Q: The target is an NlpC/P60 family protein from Paenibacillus sp. NEAU-GSW1, possibly a single domain of it: MNYGKHFVGLRYRKHPPQRAMDCSSFVQSVYAKYGISLPRTAIEQSLFGSFVPKNDLRIGDLLFFYVPGKYPFKDIVGHVAIYAGNQTFIHCVAPYKVVITKMSKPYWKKTYLFSKRISALRANRY

The starting binder is a nanobody, numbered sequentially along its chain: QVQLQESGGGLVQAGGSLRLSCAASGNFYLVLRMGWYRQAPGKEREFVAGIRLNQTANYADSVKGRFTISRDNAKNTVYLQMNSLKPEDTAVYYCAVRVLLNPRTISIKDYWGQGTQVTVSS

Modelled complex:
């Protein structure tokens, strides 16, 4: 299944998806269109799929970040994004505000934790 | 319950190499940080090397350039490649992990291995 074409299309919409209220609800709504039900929070979403090395990212992979000051420990997932190719990711940063950000941007480079790939093996269920 | 399974210690001559490994298993959601500490007789336990989920590694000054830490996130396993070993590297080496036990309550706990002896003869 080629999730990447559909995720790139989200970048060019005039209006973000209706359920893009925060980072994890955006991811939840995107994956729901492909029949994949993800949990509501970023930290719960981070427990799904298989670890992906940073140099093996594919469009559609989930990127997880910590948010300084949100939790007492730096390694706790506080934000989630979708890899959009070319070292960029798409994510919701405020209600109805979906943006594309470069992975090299200092804040996001510093706060990056790990990436996950949701298994294509589930595609036959739909 | 978290179990740590350490291996790779032993006796080696100065200039030699050893590779330590430690695998975490049990009831947890993520292994947030993994690392190695050591304790020589009559000394306090000291930090050797640590590695985060994002593969960022840090080292004690005394081991920089000689030791390399790595982790396999899928296996929850940390490795310490120890090269150019010196008699002063002789110690019990302890695996240490920081785990997320509950993502909803943000329950985090540190666990320590039983230790493995590394002896470097001159």
């Amino acid at each position: 299944m080629n999730y990447g074409k559909h995720f790139v299309g989200l970048r060019y919409r005039k209006h973000p998806p209706q359920r893009a209220m925060d980072c994890s609800s955006f991811v939840q709504s995107v994956y729901a269109k492909y029949g994949i039900s993800l949990p509501r929070t970023a930290i719960e979403q981070s427990l799904f799929g298989s670890f992906v090395p940073k140099n093996d990212l594919r469009i559609g992979d989930l990127l997880f970040f910590y948010v300084p000051g949100k939790y007492p420990f730096k390694d706790i997932v506080g934000h989630v994004a979708i890899y959009a190719g070319n070292q960029t990711f798409i994510h919701c940063v405020a209600p109805y505000k979906v943006v594309i950000t470069k992975m090299s941007k200092p804040y996001w480079k510093k706060t990056y934790l790990f990436s996950k790939r949701i298994s294509a093996l589930r595609a036959n269920r739909y | 319950q978290v179990q740590l399974q350490e291996s790779g210690g032993g006796l080696v001559q100065a200039g030699g190499s050893l590779r330590l490994s430690c695998a975490a298993s049990g009831n947890f959601y993520l292994v947030l940080r993994m690392g190695w500490y050591r304790q020589a007789p009559g000394k306090e336990r000291e930090f050797v090397a640590g590695i985060r989920l994002n593969q960022t590694a840090n080292y004690a000054d005394s081991v920089k350039g000689r030791f390399t830490i790595s982790r396999d996130n899928a296996k929850n396993t940390v490795y310490l490649q120890m090269n150019s070993l010196k008699p002063e590297d002789t110690a019990v080496y302890y695996c240490a992990v920081r785990v997320l036990l509950n993502p909803r309550t943000i329950s985090i706990k540190d666990y320590w291995g039983q230790g493995t002896q590394v002896t470097v003869s001159s």

How does it sit on the target?

A: Every structure and effect here is a prediction, and none rests on a binding measurement. In CDR1, Y29 and L30 rest on the target's helical L47, while L32 meets the target loop carrying D75 and I76. The binder's R33 and R52 both form salt bridges to D75. In CDR2, L53 and N54 lie along target residues Y112 to F114, and framework N73 touches target F51. CDR3 reaches target I43, Y71, F73 and I76, and its R104 pairs with target E44.

Q: What does L53Q do in the binder's CDR2?

A: L53 lies against the target's F51 and F114. The mutant ranks far worse than the start and has no reliable predicted pose. A polar amide is probably a poor partner for two aromatic rings.

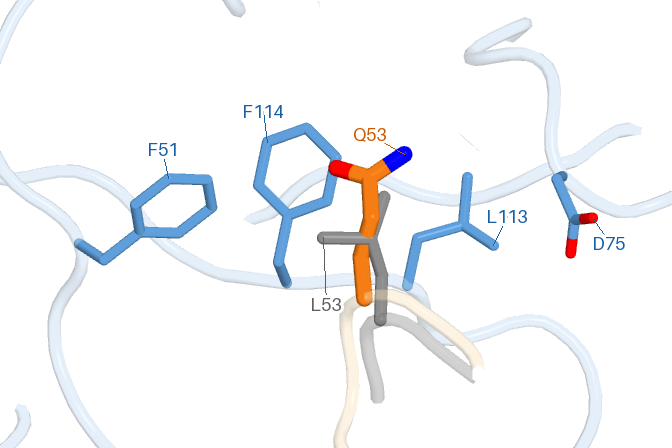
L53Q is shown near target F51, D75, L113 and F114, with the old side chain gray, the new one orange and target residues blue. Dashes in these pictures mark polar contacts in a single prediction; the discussion ignores those that don't recur across predictions.

Q: And N54V, next door?

A: N54 touches target Y112 and L113, hydrogen-bonds to the Y112 backbone, and forms a backbone-to-backbone bond with L113. Computed binding goes down sharply, and the binder's placement becomes uncertain. A branched, nonpolar side chain may fit badly so close to the target's backbone.

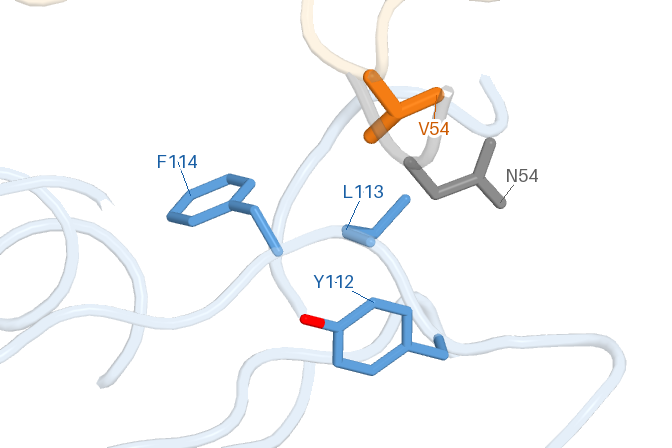
N54V is shown beside target Y112, L113 and F114.

Q: What about L100P in CDR3?

A: L100 only grazes the target's I43 and I76. This mutant scores below the start, with no trustworthy pose to inspect. Proline restricts the backbone and might distort the loop.

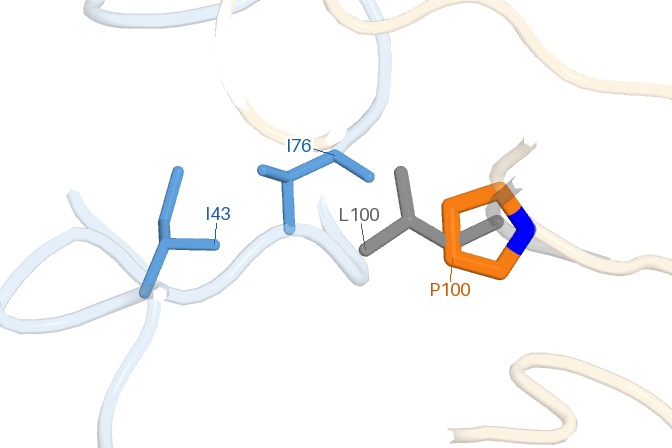
L100P appears with target I43 and I76.

Q: And L100F?

A: It replaces the same lightly touching leucine and also ranks worse. The ring sits against target I43 and I76, but the binder loses R104's salt bridge to E44 and I106's contact with I76, and its R33 comes near the like-charged target K74. The added bulk seems to gain local contact at the expense of its neighbors.

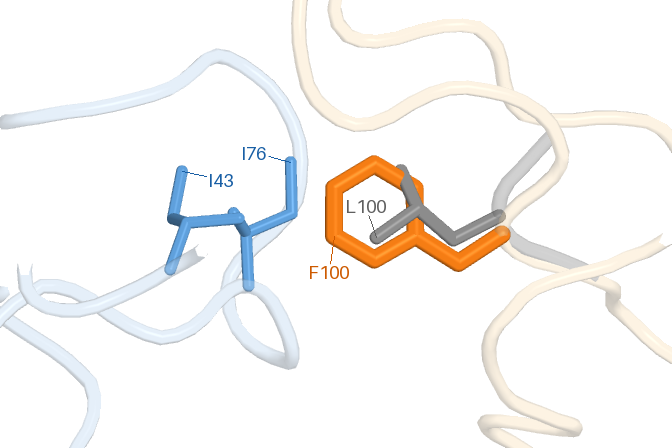
L100F is drawn with target I43 and I76.

Q: How does L32I fare in CDR1?

A: L32 rests on target D75 and I76. Computed binding stays about level. Isoleucine keeps both contacts, although binder I106 slips off I76, so either isomer appears acceptable here.

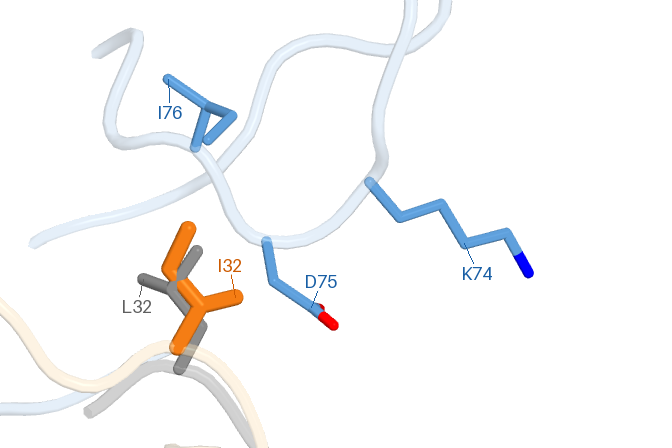
L32I is shown by target K74, D75 and I76.

Q: What does the same swap do as L100I?

A: The leucine brushes target I43 and I76, and replacing it is predicted to give worse binding. Isoleucine only skims I76. Binder Y29 gains contact with target I43 and hydrogen bonds to its backbone and to S46, but L30 leaves L47, L53 leaves F51, and N54 loses its backbone bond to L113. Branching near the CDR3 backbone may shift how the whole binder sits.

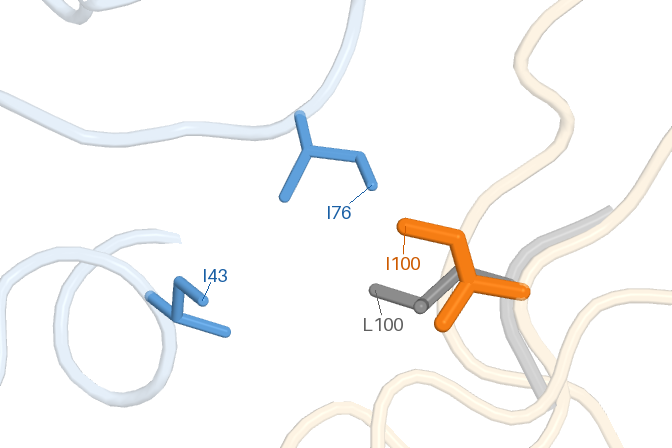
L100I appears beside target I43 and I76.

Q: What about I108V, further along CDR3?

A: I108 contacts the target's F73 and I76. The mutant scores above the start and becomes the best design so far. Valine keeps F73 and gives up I76, while binder R52 now lies against D75, its salt-bridge partner. The trimmed side chain may let the binder settle differently against this loop.

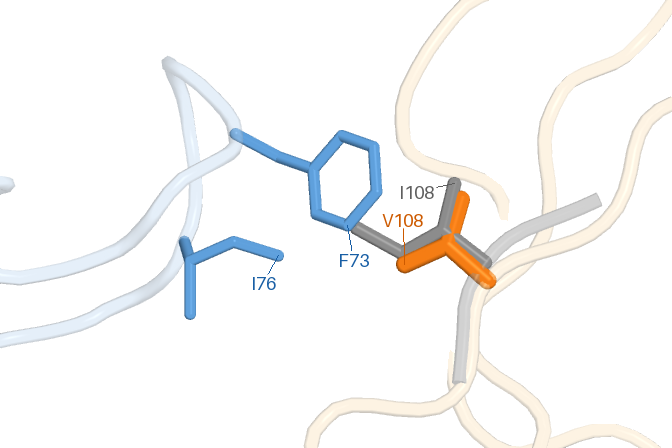
I108V is drawn with target F73 and I76.

Q: With V108 carried forward, what does L30N do?

A: L30 sits against target L47 and F114. The mutant ranks about even with the best design so far, so leucine stays. Asparagine makes no consistent contact, and binder R52 comes to touch target K74. L30's contacts apparently contribute less than their hydrophobic character suggests.

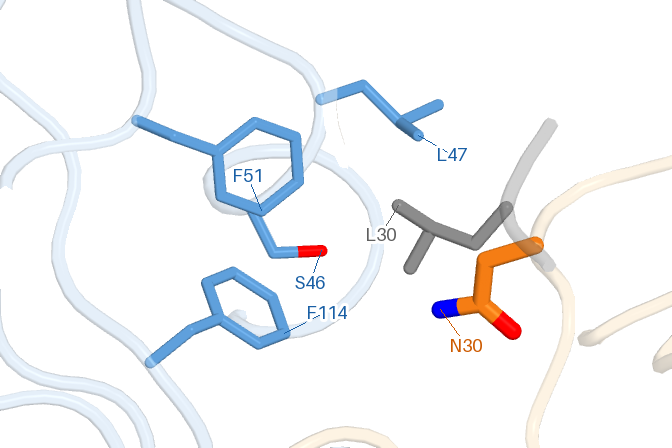
L30N is shown among target S46, L47, F51 and F114.

Q: And N54S?

A: In this design, N54 touches target Y112 and L113 and hydrogen-bonds to the Y112 backbone. Computed binding goes up, and the substitution joins I108V in the best design so far. Serine lets go of Y112 but touches L113 and forms a backbone-to-backbone bond with it. Given valine's result, a small polar residue probably suits this close approach to the strand.

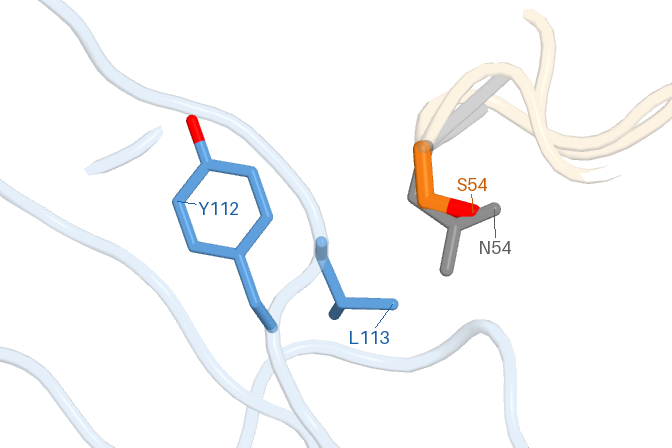
N54S appears with target Y112 and L113.

Q: On that background, what comes of L53I?

A: L53 is the leucine against target F51 and F114. This mutant is predicted to bind far better and takes over as the best design so far. Isoleucine touches the same rings. Elsewhere, binder L32 gains contact with D75 and P103 with E44, and R52 moves away from the positive K74, although S54's backbone bond to L113 is lost. Isoleucine's shape may seat the binder more favorably, but the contacts do not fully explain so large a gain.

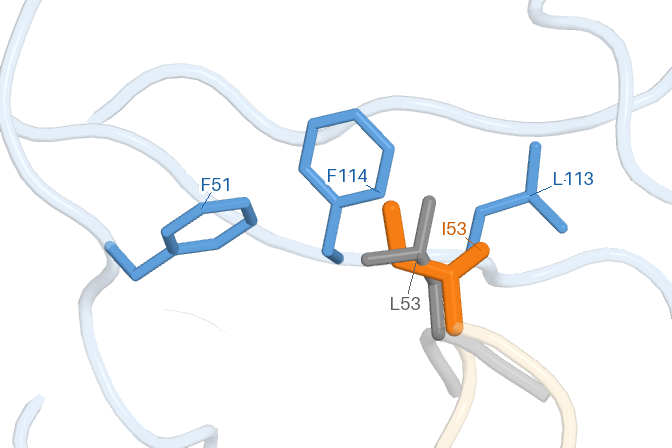
L53I is drawn against target F51, L113 and F114.

Q: With all three substitutions in place, what about L30I?

A: L30 still rests on target L47 and F114. The mutant scores below the best design so far. Isoleucine retains only F114. Binder L32 gains I76, but in CDR3, R98 loses F73, L100 loses I43 and P103 loses E44. Since asparagine was tolerated earlier, the cost more likely comes from isoleucine's shape disturbing the fit than from losing L47.

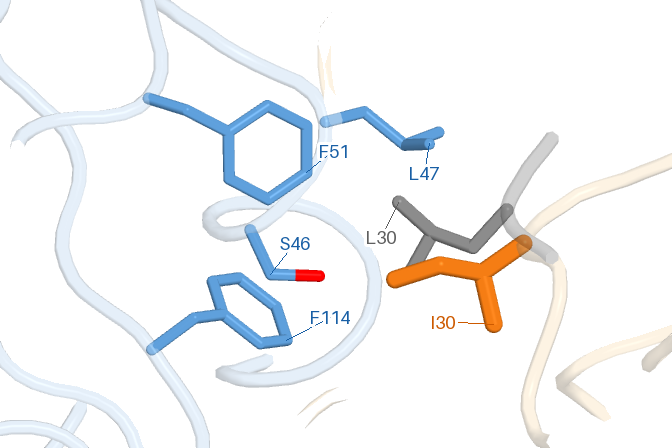
L30I is shown with target S46, L47, F51 and F114.

Q: How does V108Y compare?

A: V108 touches target F73. The ranking is essentially unchanged, and valine is kept. Tyrosine also meets F73, so a large side chain can be accommodated, and size alone cannot explain valine's advantage over isoleucine.

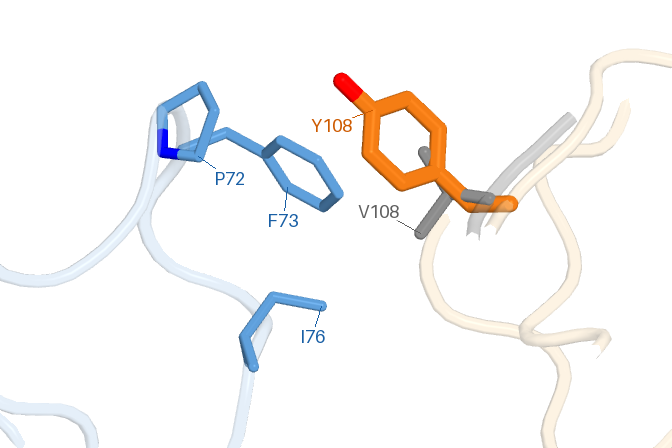
V108Y appears near target P72, F73 and I76.

Q: What does L100I do in the present design?

A: L100 now rests properly on target I43. Computed binding goes down steeply. Isoleucine holds no lasting contact, binder P103 loses E44, and R52 moves up against the like-charged K74. The substitution may cost more now because the leucine has a firmer contact to lose.

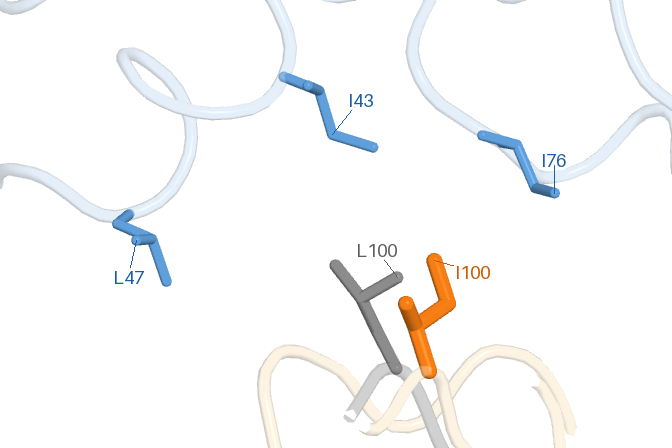
L100I is drawn with target I43, L47 and I76.

Q: And I53P?

A: I53 lies on target F51 and F114. The mutant ranks worse than the best design so far. Proline loses F51 and only grazes D75, L113 and F114. Binder S54 gains Y112 and the backbone bond to L113, but P103 leaves E44 and I106 leaves I43. Proline probably lacks the reach to engage both rings.

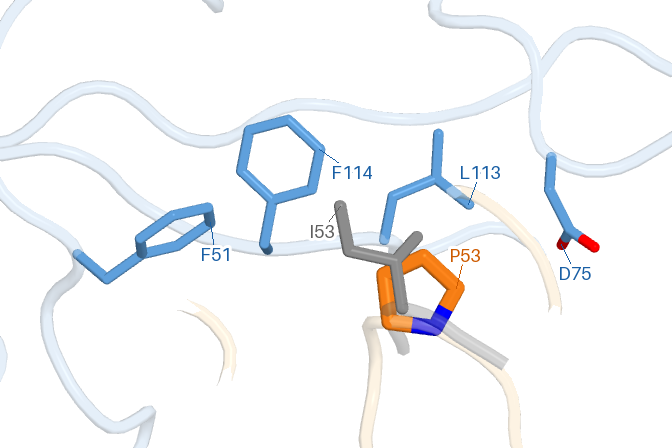
I53P is shown near target F51, D75, L113 and F114.

Q: What about S54Y?

A: S54 touches target L113. The mutant is predicted to bind far worse, and no dependable pose emerges. Tyrosine is likely too bulky for a spot so near the strand.

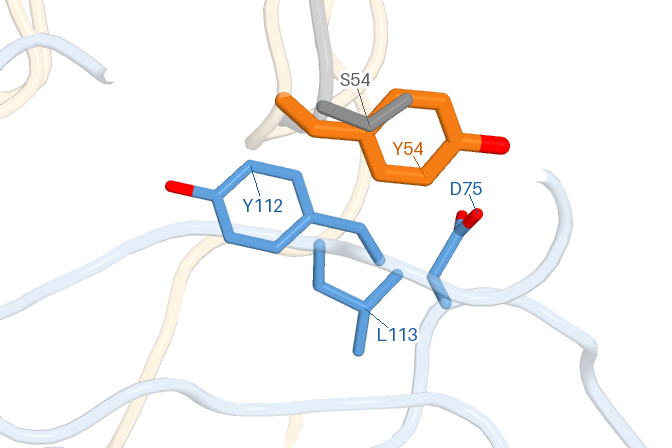
S54Y appears with target D75, Y112 and L113.

Q: And I53F?

A: It replaces the isoleucine that contacts target F51 and F114, and it scores far below the best design so far. Its position on the target is uncertain. Being hydrophobic is evidently not enough here, and a rigid ring may crowd the two already present.

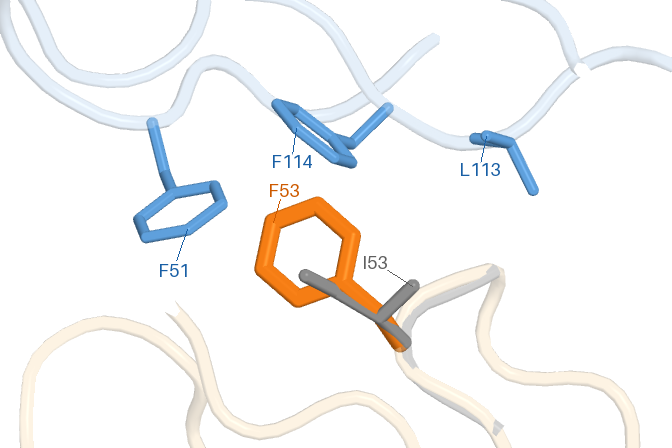
I53F, laid onto the earlier design's pose, is shown with target F51, L113 and F114.

Q: Which design is best overall?

A: The one carrying L53I+N54S+I108V, which ranks far better than the start and has a confidently predicted interface. Its sequence is: QVQLQESGGGLVQAGGSLRLSCAASGNFYLVLRMGWYRQAPGKEREFVAGIRISQTANYADSVKGRFTISRDNAKNTVYLQMNSLKPEDTAVYYCAVRVLLNPRTISVKDYWGQGTQVTVSS

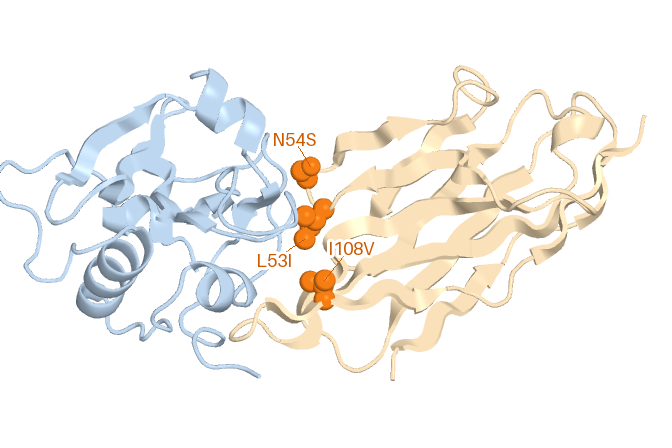
The whole final complex shows the target in pale blue, the binder in pale orange and the side chains that differ from the start as orange spheres.

Q: What does this target want from a binder?

A: The predictions favor a medium-sized aliphatic side chain at binder position 53 against target F51 and F114, with isoleucine well ahead of leucine. Position 54 favors small, polar serine beside target L113, and position 100 favors leucine on target I43. At 108, valine and tyrosine serve about equally against target F73. Position 32 accepts leucine or isoleucine, and 30 accepts leucine or asparagine.

The best design also keeps salt bridges from R33 and R52 to target D75 and from R104 to target E44, plus nonpolar contacts from P103 and I106, though none of these binder residues is substituted directly. The predictions argue against glutamine, proline or phenylalanine at 53, valine or tyrosine at 54, proline, phenylalanine or isoleucine at 100, and isoleucine at 30. They also suggest keeping the binder's arginines away from target K74.